# Mutating a minibinder against a NifU family Fe-S cluster assembly protein

The target is a SUF system NifU family Fe-S cluster assembly protein from Chloroflexota.

Target sequence: MARDDLDELFGDDLILDHRRHPRNPEVIDGAAVKADGANPFCGDEVHLQLAIDEQGRVSDTGFQGVGCAINQASGSMLSEAVKGKTIEEIHDLRKLFDGLMQGRPPSEEEAADLGDLAAMTAVLAFPIRIKCALLPWATLEDGIAESRK

Starting binder sequence: SEKEEALEYLKDMLEIYFDLFGERARRILEAIAKSLSAEEIFLVLKFFKKPKDEAKMNKVLEKLLKGAEEGLNDKKARKFGRRVIALIERLEAQ

Folding the sequences together gives this model.
């Protein structure tokens, strides 16, 4: 059995893909937004950095996580989803994701905006695990607020 | 290794889709690591990936948990491994 067989078997599973192949793992030194968060109940940690260009858009991201597979997949998905967005657009995307995690089905346009994040509906089967999916977003919100001080 | 990679996929799958983590998951993974080859672990992964009724999935999960609780020497591990694979093959034939 080769690694290609595992990738083939699970290639359509976006949560596992992001967990096994995290995006944007490099730390960005000197990022405009630097956010660090933790969930003391499950031990999850989130470390996020956003580089912001002169037009106020996210030009690069960094995500490093410790903890459960759901937290790590969610942070990886977030790090891709926010690229090219303004802070206002990130806030709008978070509202969509919050609704998704409350069981609200997305419209076709909303699903396109969510991208890979739409796969996180699998977590709804285990409501206590929804907080693991939300931690990266809560962490980012706090970091954005801190950067405005 | 191929085996370590397969075990990591199984760990994540147990956590994400079966809410099995911590000590219980660790014991299952230890029992499987002692008992199954990389190829056999891949068969376990395929079994859980395919849609099937909950009773079949529970039968295999219960077998894994039982092996994890019993503590396995080499002889018991080989027997456990054969029984897990035989169960999967039987359930997939139904």
């Amino acid at each position: 059995m080769a690694r290609d067989d595992l990738d083939e078997l699970f290639g359509d599973d976006l949560i596992l893909d992001h967990r096994r192949h995290p995006r944007n793992p490099e730390v960005i030194d000197g990022a405009a937004v630097k956010a660090d968060g933790a969930n003391p109940f499950c031990g999850d940690e989130v470390h996020l950095q956003l580089a912001i260009d002169e037009q106020g858009r996210v030009s690069d991201t960094g995500f490093q996580g410790v903890g459960c597979a759901i937290n790590q997949a969610s942070g990886s998905m977030l790090s891709e989803a926010v690229k090219g967005k303004t802070i206002e657009e990130i806030h709008d995307l978070r509202k969509l994701f919050d609704g998704l995690m409350q069981g609200r089905p997305p419209s076709e346009e909303e699903a396109a905006d969510l991208g890979d994040l739409a796969a996180m509906t699998a977590v709804l089967a285990f409501p206590i695990r929804i907080k693991c999916a939300l931690l990266p977003w809560a962490t980012l919100e706090d970091g954005i607020a801190e950067s405005r001080k | 290794s191929e085996k370590e990679e397969a075990l990591e996929y199984l760990k994540d799958m147990l956590e994400i889709y079966f809410d099995l983590f911590g000590e219980r998951a660790r014991r299952i993974l230890e029992a499987i690591a002692k008992s199954l080859s990389a190829e056999e672990i891949f068969l376990v992964l395929k079994f859980f990936k395919k849609p099937k009724d909950e009773a079949k999935m529970n039968k295999v999960l219960e077998k894994l948990l039982k092996g994890a609780e019993e503590g396995l020497n080499d002889k018991k591990a080989r027997k456990f491994g054969r029984r897990v694979i035989a169960l999967i093959e039987r359930l997939e034939a139904q």

All structures and effects described here were predicted by computation and assessed at the interface, not measured.

Step 1. The binder mutations M13→Y and R82→K improved predicted binding, and this variant became the parent sequence. Y13 lay against target F10, as the methionine had, and may have offered it a better, aromatic partner. Position 82 made no lasting contact with either side chain, but the two mutations were not tested separately.

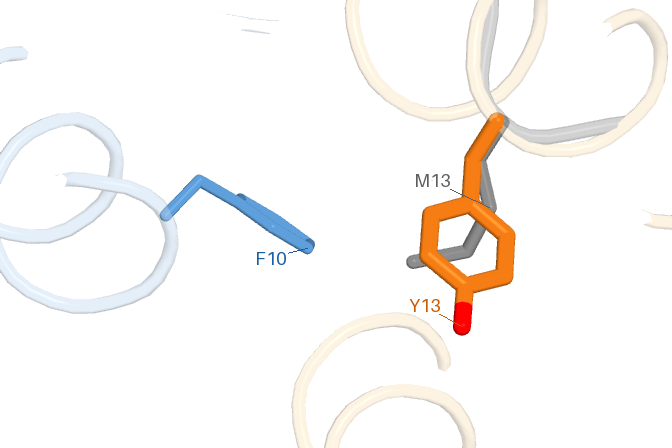
Binder M13→Y beside target F10, with the old side chain gray, the new one orange and target residues blue. In every panel, a dashed line is a polar contact in that particular model; the text goes by what most predictions agree on, which may be fewer bonds.

Step 2. With E8→D and Y17→G, predicted binding was greatly reduced, and the parent sequence was kept. The variant could not be placed reliably on the target. E8 had formed a salt bridge with target R20, and Y17 had packed against and hydrogen-bonded to target D13. Aspartate has less reach, while glycine removes the ring and tends to destabilize a helix, so either could have contributed.

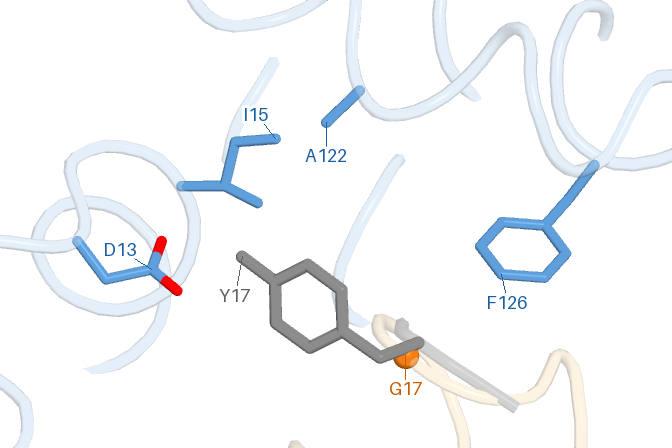
Binder Y17→G with target D13, I15, A122 and F126.

Step 3. Combining A38→E, E39→R, L45→V and K46→M sharply reduced predicted binding, so all four were dropped. E38 gained a backbone hydrogen bond to target M1, and R39 made no stable contact. V45 and M46 still met target F10 and L9, respectively, but binder F42 lost its packing on target D5, and binder K49 on target F10. The smaller valine may have loosened the fit of the binder's third helix.

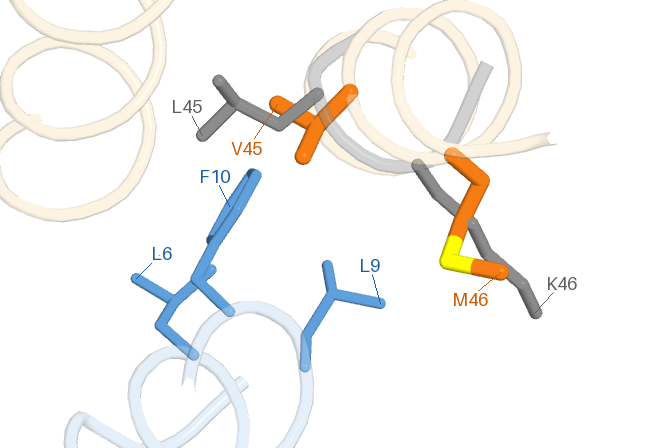
Binder L45→V and K46→M near target L6, L9 and F10.

Step 4. E15→Y and F42→M left predicted binding greatly reduced and were discarded. Y15 reached target R19, A69 and the G67 backbone, but gave up the glutamate's salt bridge to target R129 and hydrogen bond to the A69 backbone. M42 retained target D5 and L6 while losing M1 and L9. Binder E8 and Y9 also lost their polar links to target R20 and D7, suggesting a shift along the first helix.

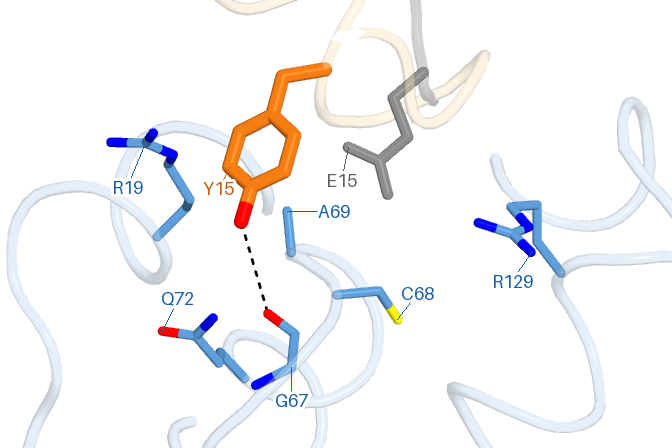
Binder E15→Y among target R19, G67, C68, A69 and R129.

Step 5. After D12→E and L45→V, predicted binding was much reduced, and the parent sequence stayed. No trustworthy bound arrangement emerged. Binder D12 had bridged both target R19 and R20 while touching L16 and A69. Glutamate keeps the charge but may be too long for that spot, although the valine, replacing a leucine that rested on target F10, could also have been responsible.

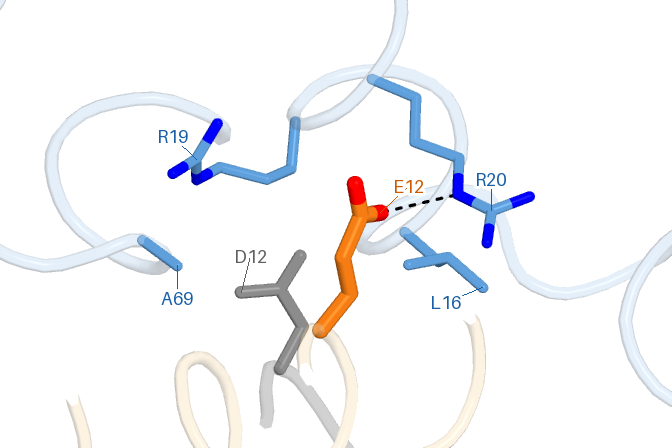
Binder D12→E with target L16, R19, R20 and A69.

Step 6. The pair E2→D and L45→T reduced predicted binding and was not kept. Binder E2 had lain against target M1 and A2, whereas the shorter aspartate only grazed M1. T45 still touched target F10, but a small polar side chain probably suits that ring less well than leucine.

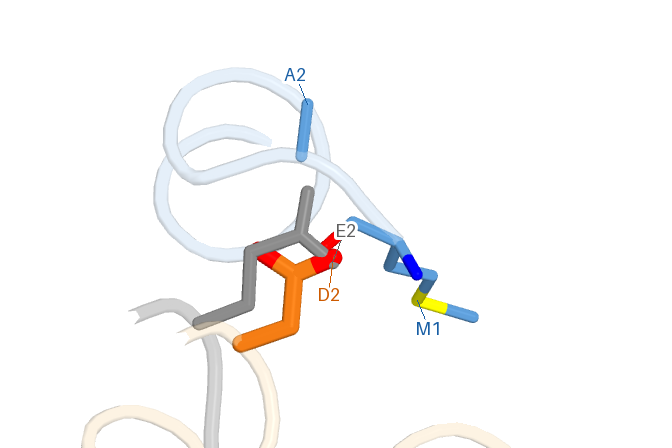
Binder E2→D beside target M1 and A2.

Step 7. Predicted binding under Y9→I and F18→W was reduced, leaving the parent sequence in place. I9 preserved packing against target L6, F10 and R20, but lost L16 and, lacking a hydroxyl, the hydrogen bond to D7. W18 only brushed target F126, like the phenylalanine before it. The losses at binder position 9 seem the likelier cause.

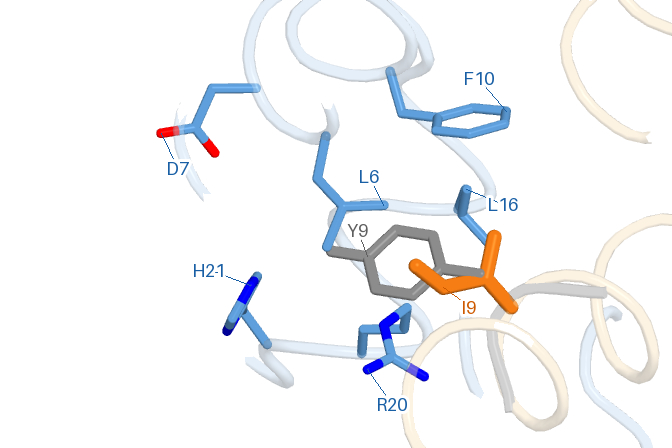
Binder Y9→I among target L6, D7, F10, L16 and R20.

Step 8. A6→L, Y9→R, A38→W and F42→N together reduced predicted binding severely, and none was retained. The complex could not be modelled with confidence. Binder Y9 and F42 had between them covered target L6, L9, F10 and L16, a hydrophobic surface that arginine and asparagine would probably match poorly. The two alanines had scarcely reached the target, and enlarging them may have added crowding.

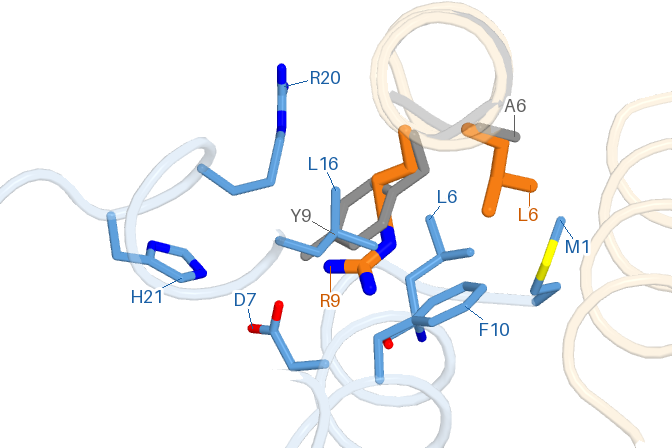
Binder Y9→R and A6→L, laid onto the parent sequence's pose, near target L6, D7, F10, L16 and R20.

Step 9. D19→Y with L45→I brought a large reduction in predicted binding, and the pair was set aside. The variant's position on the target was uncertain. Binder D19 had touched target F126 and paired with R129, and a bulky tyrosine may not have fitted that loop. Isoleucine's branching near the backbone could also have disturbed the contact with target F10.

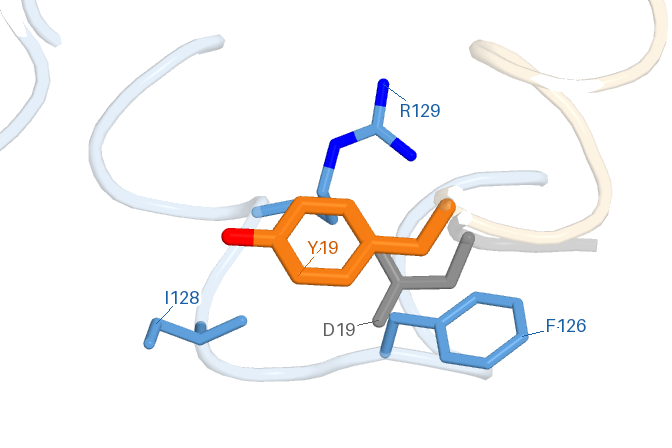
Binder D19→Y near target F126, I128 and R129.

Step 10. When E2→Q and F18→E were introduced, predicted binding was strongly reduced, so the parent sequence remained. Q2 kept target A2 but lost M1, while E18 gained a salt bridge to target R129. These contacts do not explain so large a drop. Possibly F18 had supported the binder's own fold.

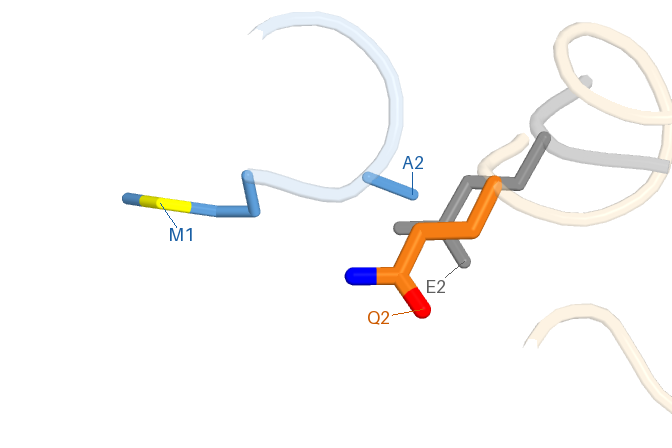
Binder E2→Q beside target M1 and A2.

Step 11. The set D19→G, G22→P, A38→F and N73→S improved predicted binding and became the parent sequence. Binder D19 and E15 had both formed salt bridges with target R129. These disappeared, and the backbones of binder G19 and L20 hydrogen-bonded to R129 instead. Binder F21 now packed against target I128, P22 against C68, F38 against A2 and Y17 against A122, while S73 stayed out of contact. Glycine's flexibility and proline's rigidity may have reshaped the loop to fit, though no single mutation can be credited.

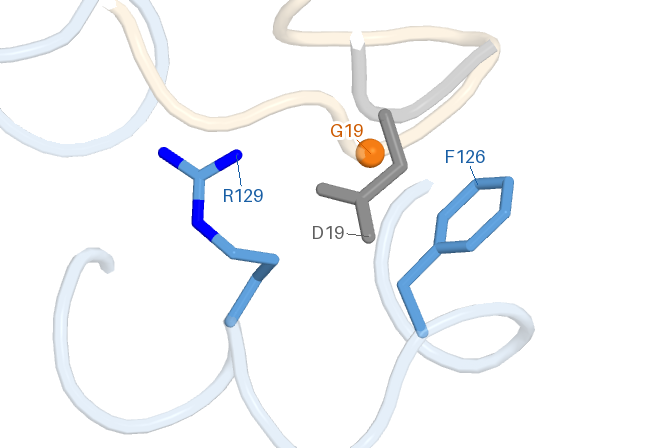
Binder D19→G beside target F126 and R129.

Step 12. With L29→V, S35→A, K46→R and E70→Q, predicted binding was improved, and all four entered the parent sequence. Only position 46 consistently met the target, where arginine lay against L9 as lysine had. Binder E5 lost a salt bridge to target R20. The contacts offer no clear reason for the gain.

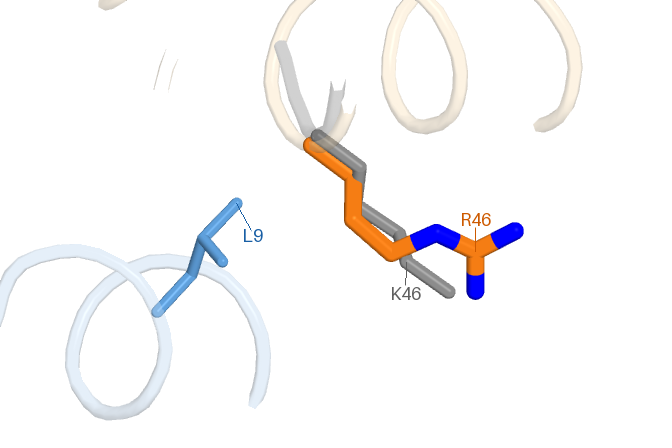
Binder K46→R next to target L9.

Step 13. L45→I plus R46→W reduced predicted binding and went no further. The new side chains still met target F10 and L9, respectively, but binder Y13 lost target F10 and binder F38 lost target A2. Binder K49 switched its salt bridge from target D12 to D13. The altered shapes may have displaced their neighbours.

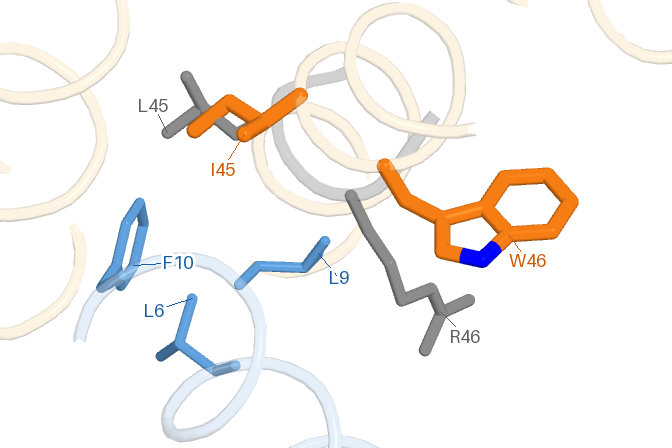
Binder L45→I and R46→W near target L6, L9 and F10.

Step 14. The mutations P51→E and M57→K gave improved predicted binding and were carried into the parent sequence. Neither position had a persistent target contact before or after. Any benefit was presumably indirect, perhaps through the binder's loop and fourth helix.

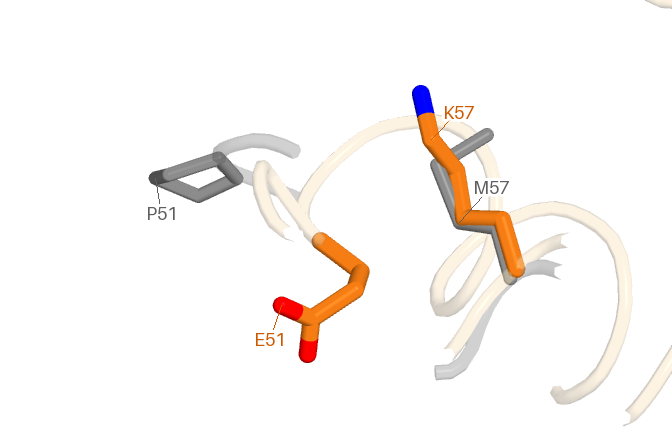
Binder P51→E and M57→K, with no target residue close enough to be drawn.

Step 15. Following F42→L and L45→Y, predicted binding was reduced, and the parent sequence stood. L42 kept target D5 and L9 but lost L6, while Y45 added L9 to its contact with F10. Binder Y13 and K49 both lost target F10, and binder Y9 lost its hydrogen bond to target D7. The larger Y45 may have crowded a patch that several side chains had shared.

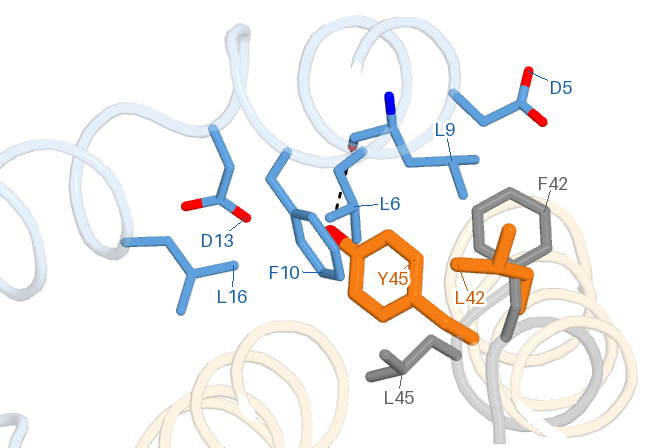
Binder F42→L and L45→Y with target D5, L6, L9 and F10.

The best design came from step 14 and included the mutations of steps 1, 11 and 12. Its interface was modelled with confidence, and its predicted binding was greatly improved over the start.

Final binder sequence: SEKEEALEYLKDYLEIYFGLFPERARRIVEAIAKALSFEEIFLVLRFFKKEKDEAKKNKVLEKLLKGAEQGLSDKKARKFGKRVIALIERLEAQ

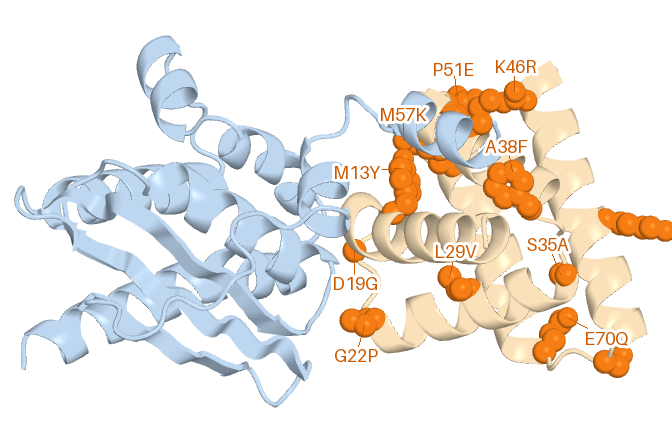
The final complex, with the target pale blue, the binder pale orange and side chains that differ from the start as orange spheres.

The predictions favor covering target L6, L9, F10, I15 and L16 with aromatic residues at binder positions 9, 13 and 42, aliphatic ones at 16 and 45, and long lysine or arginine chains at 46 and 49. Around this patch, they favor acidic binder E8 and D12 facing target R19 and R20, binder K49 pairing with target D12, and binder Y9 and Y17 hydrogen-bonding to target D7 and D13. Near target C68, I128 and R129, they favor a loop with G19, F21 and P22 that engages the arginine through its backbone.

The predictions argue against losing the rings at binder positions 9, 17 and 42, changing the length of E8 or D12, putting bulk at 19, or replacing L45. Every mutation came with others, so these are tendencies, and a new salt bridge or hydrogen bond did not guarantee better predicted binding.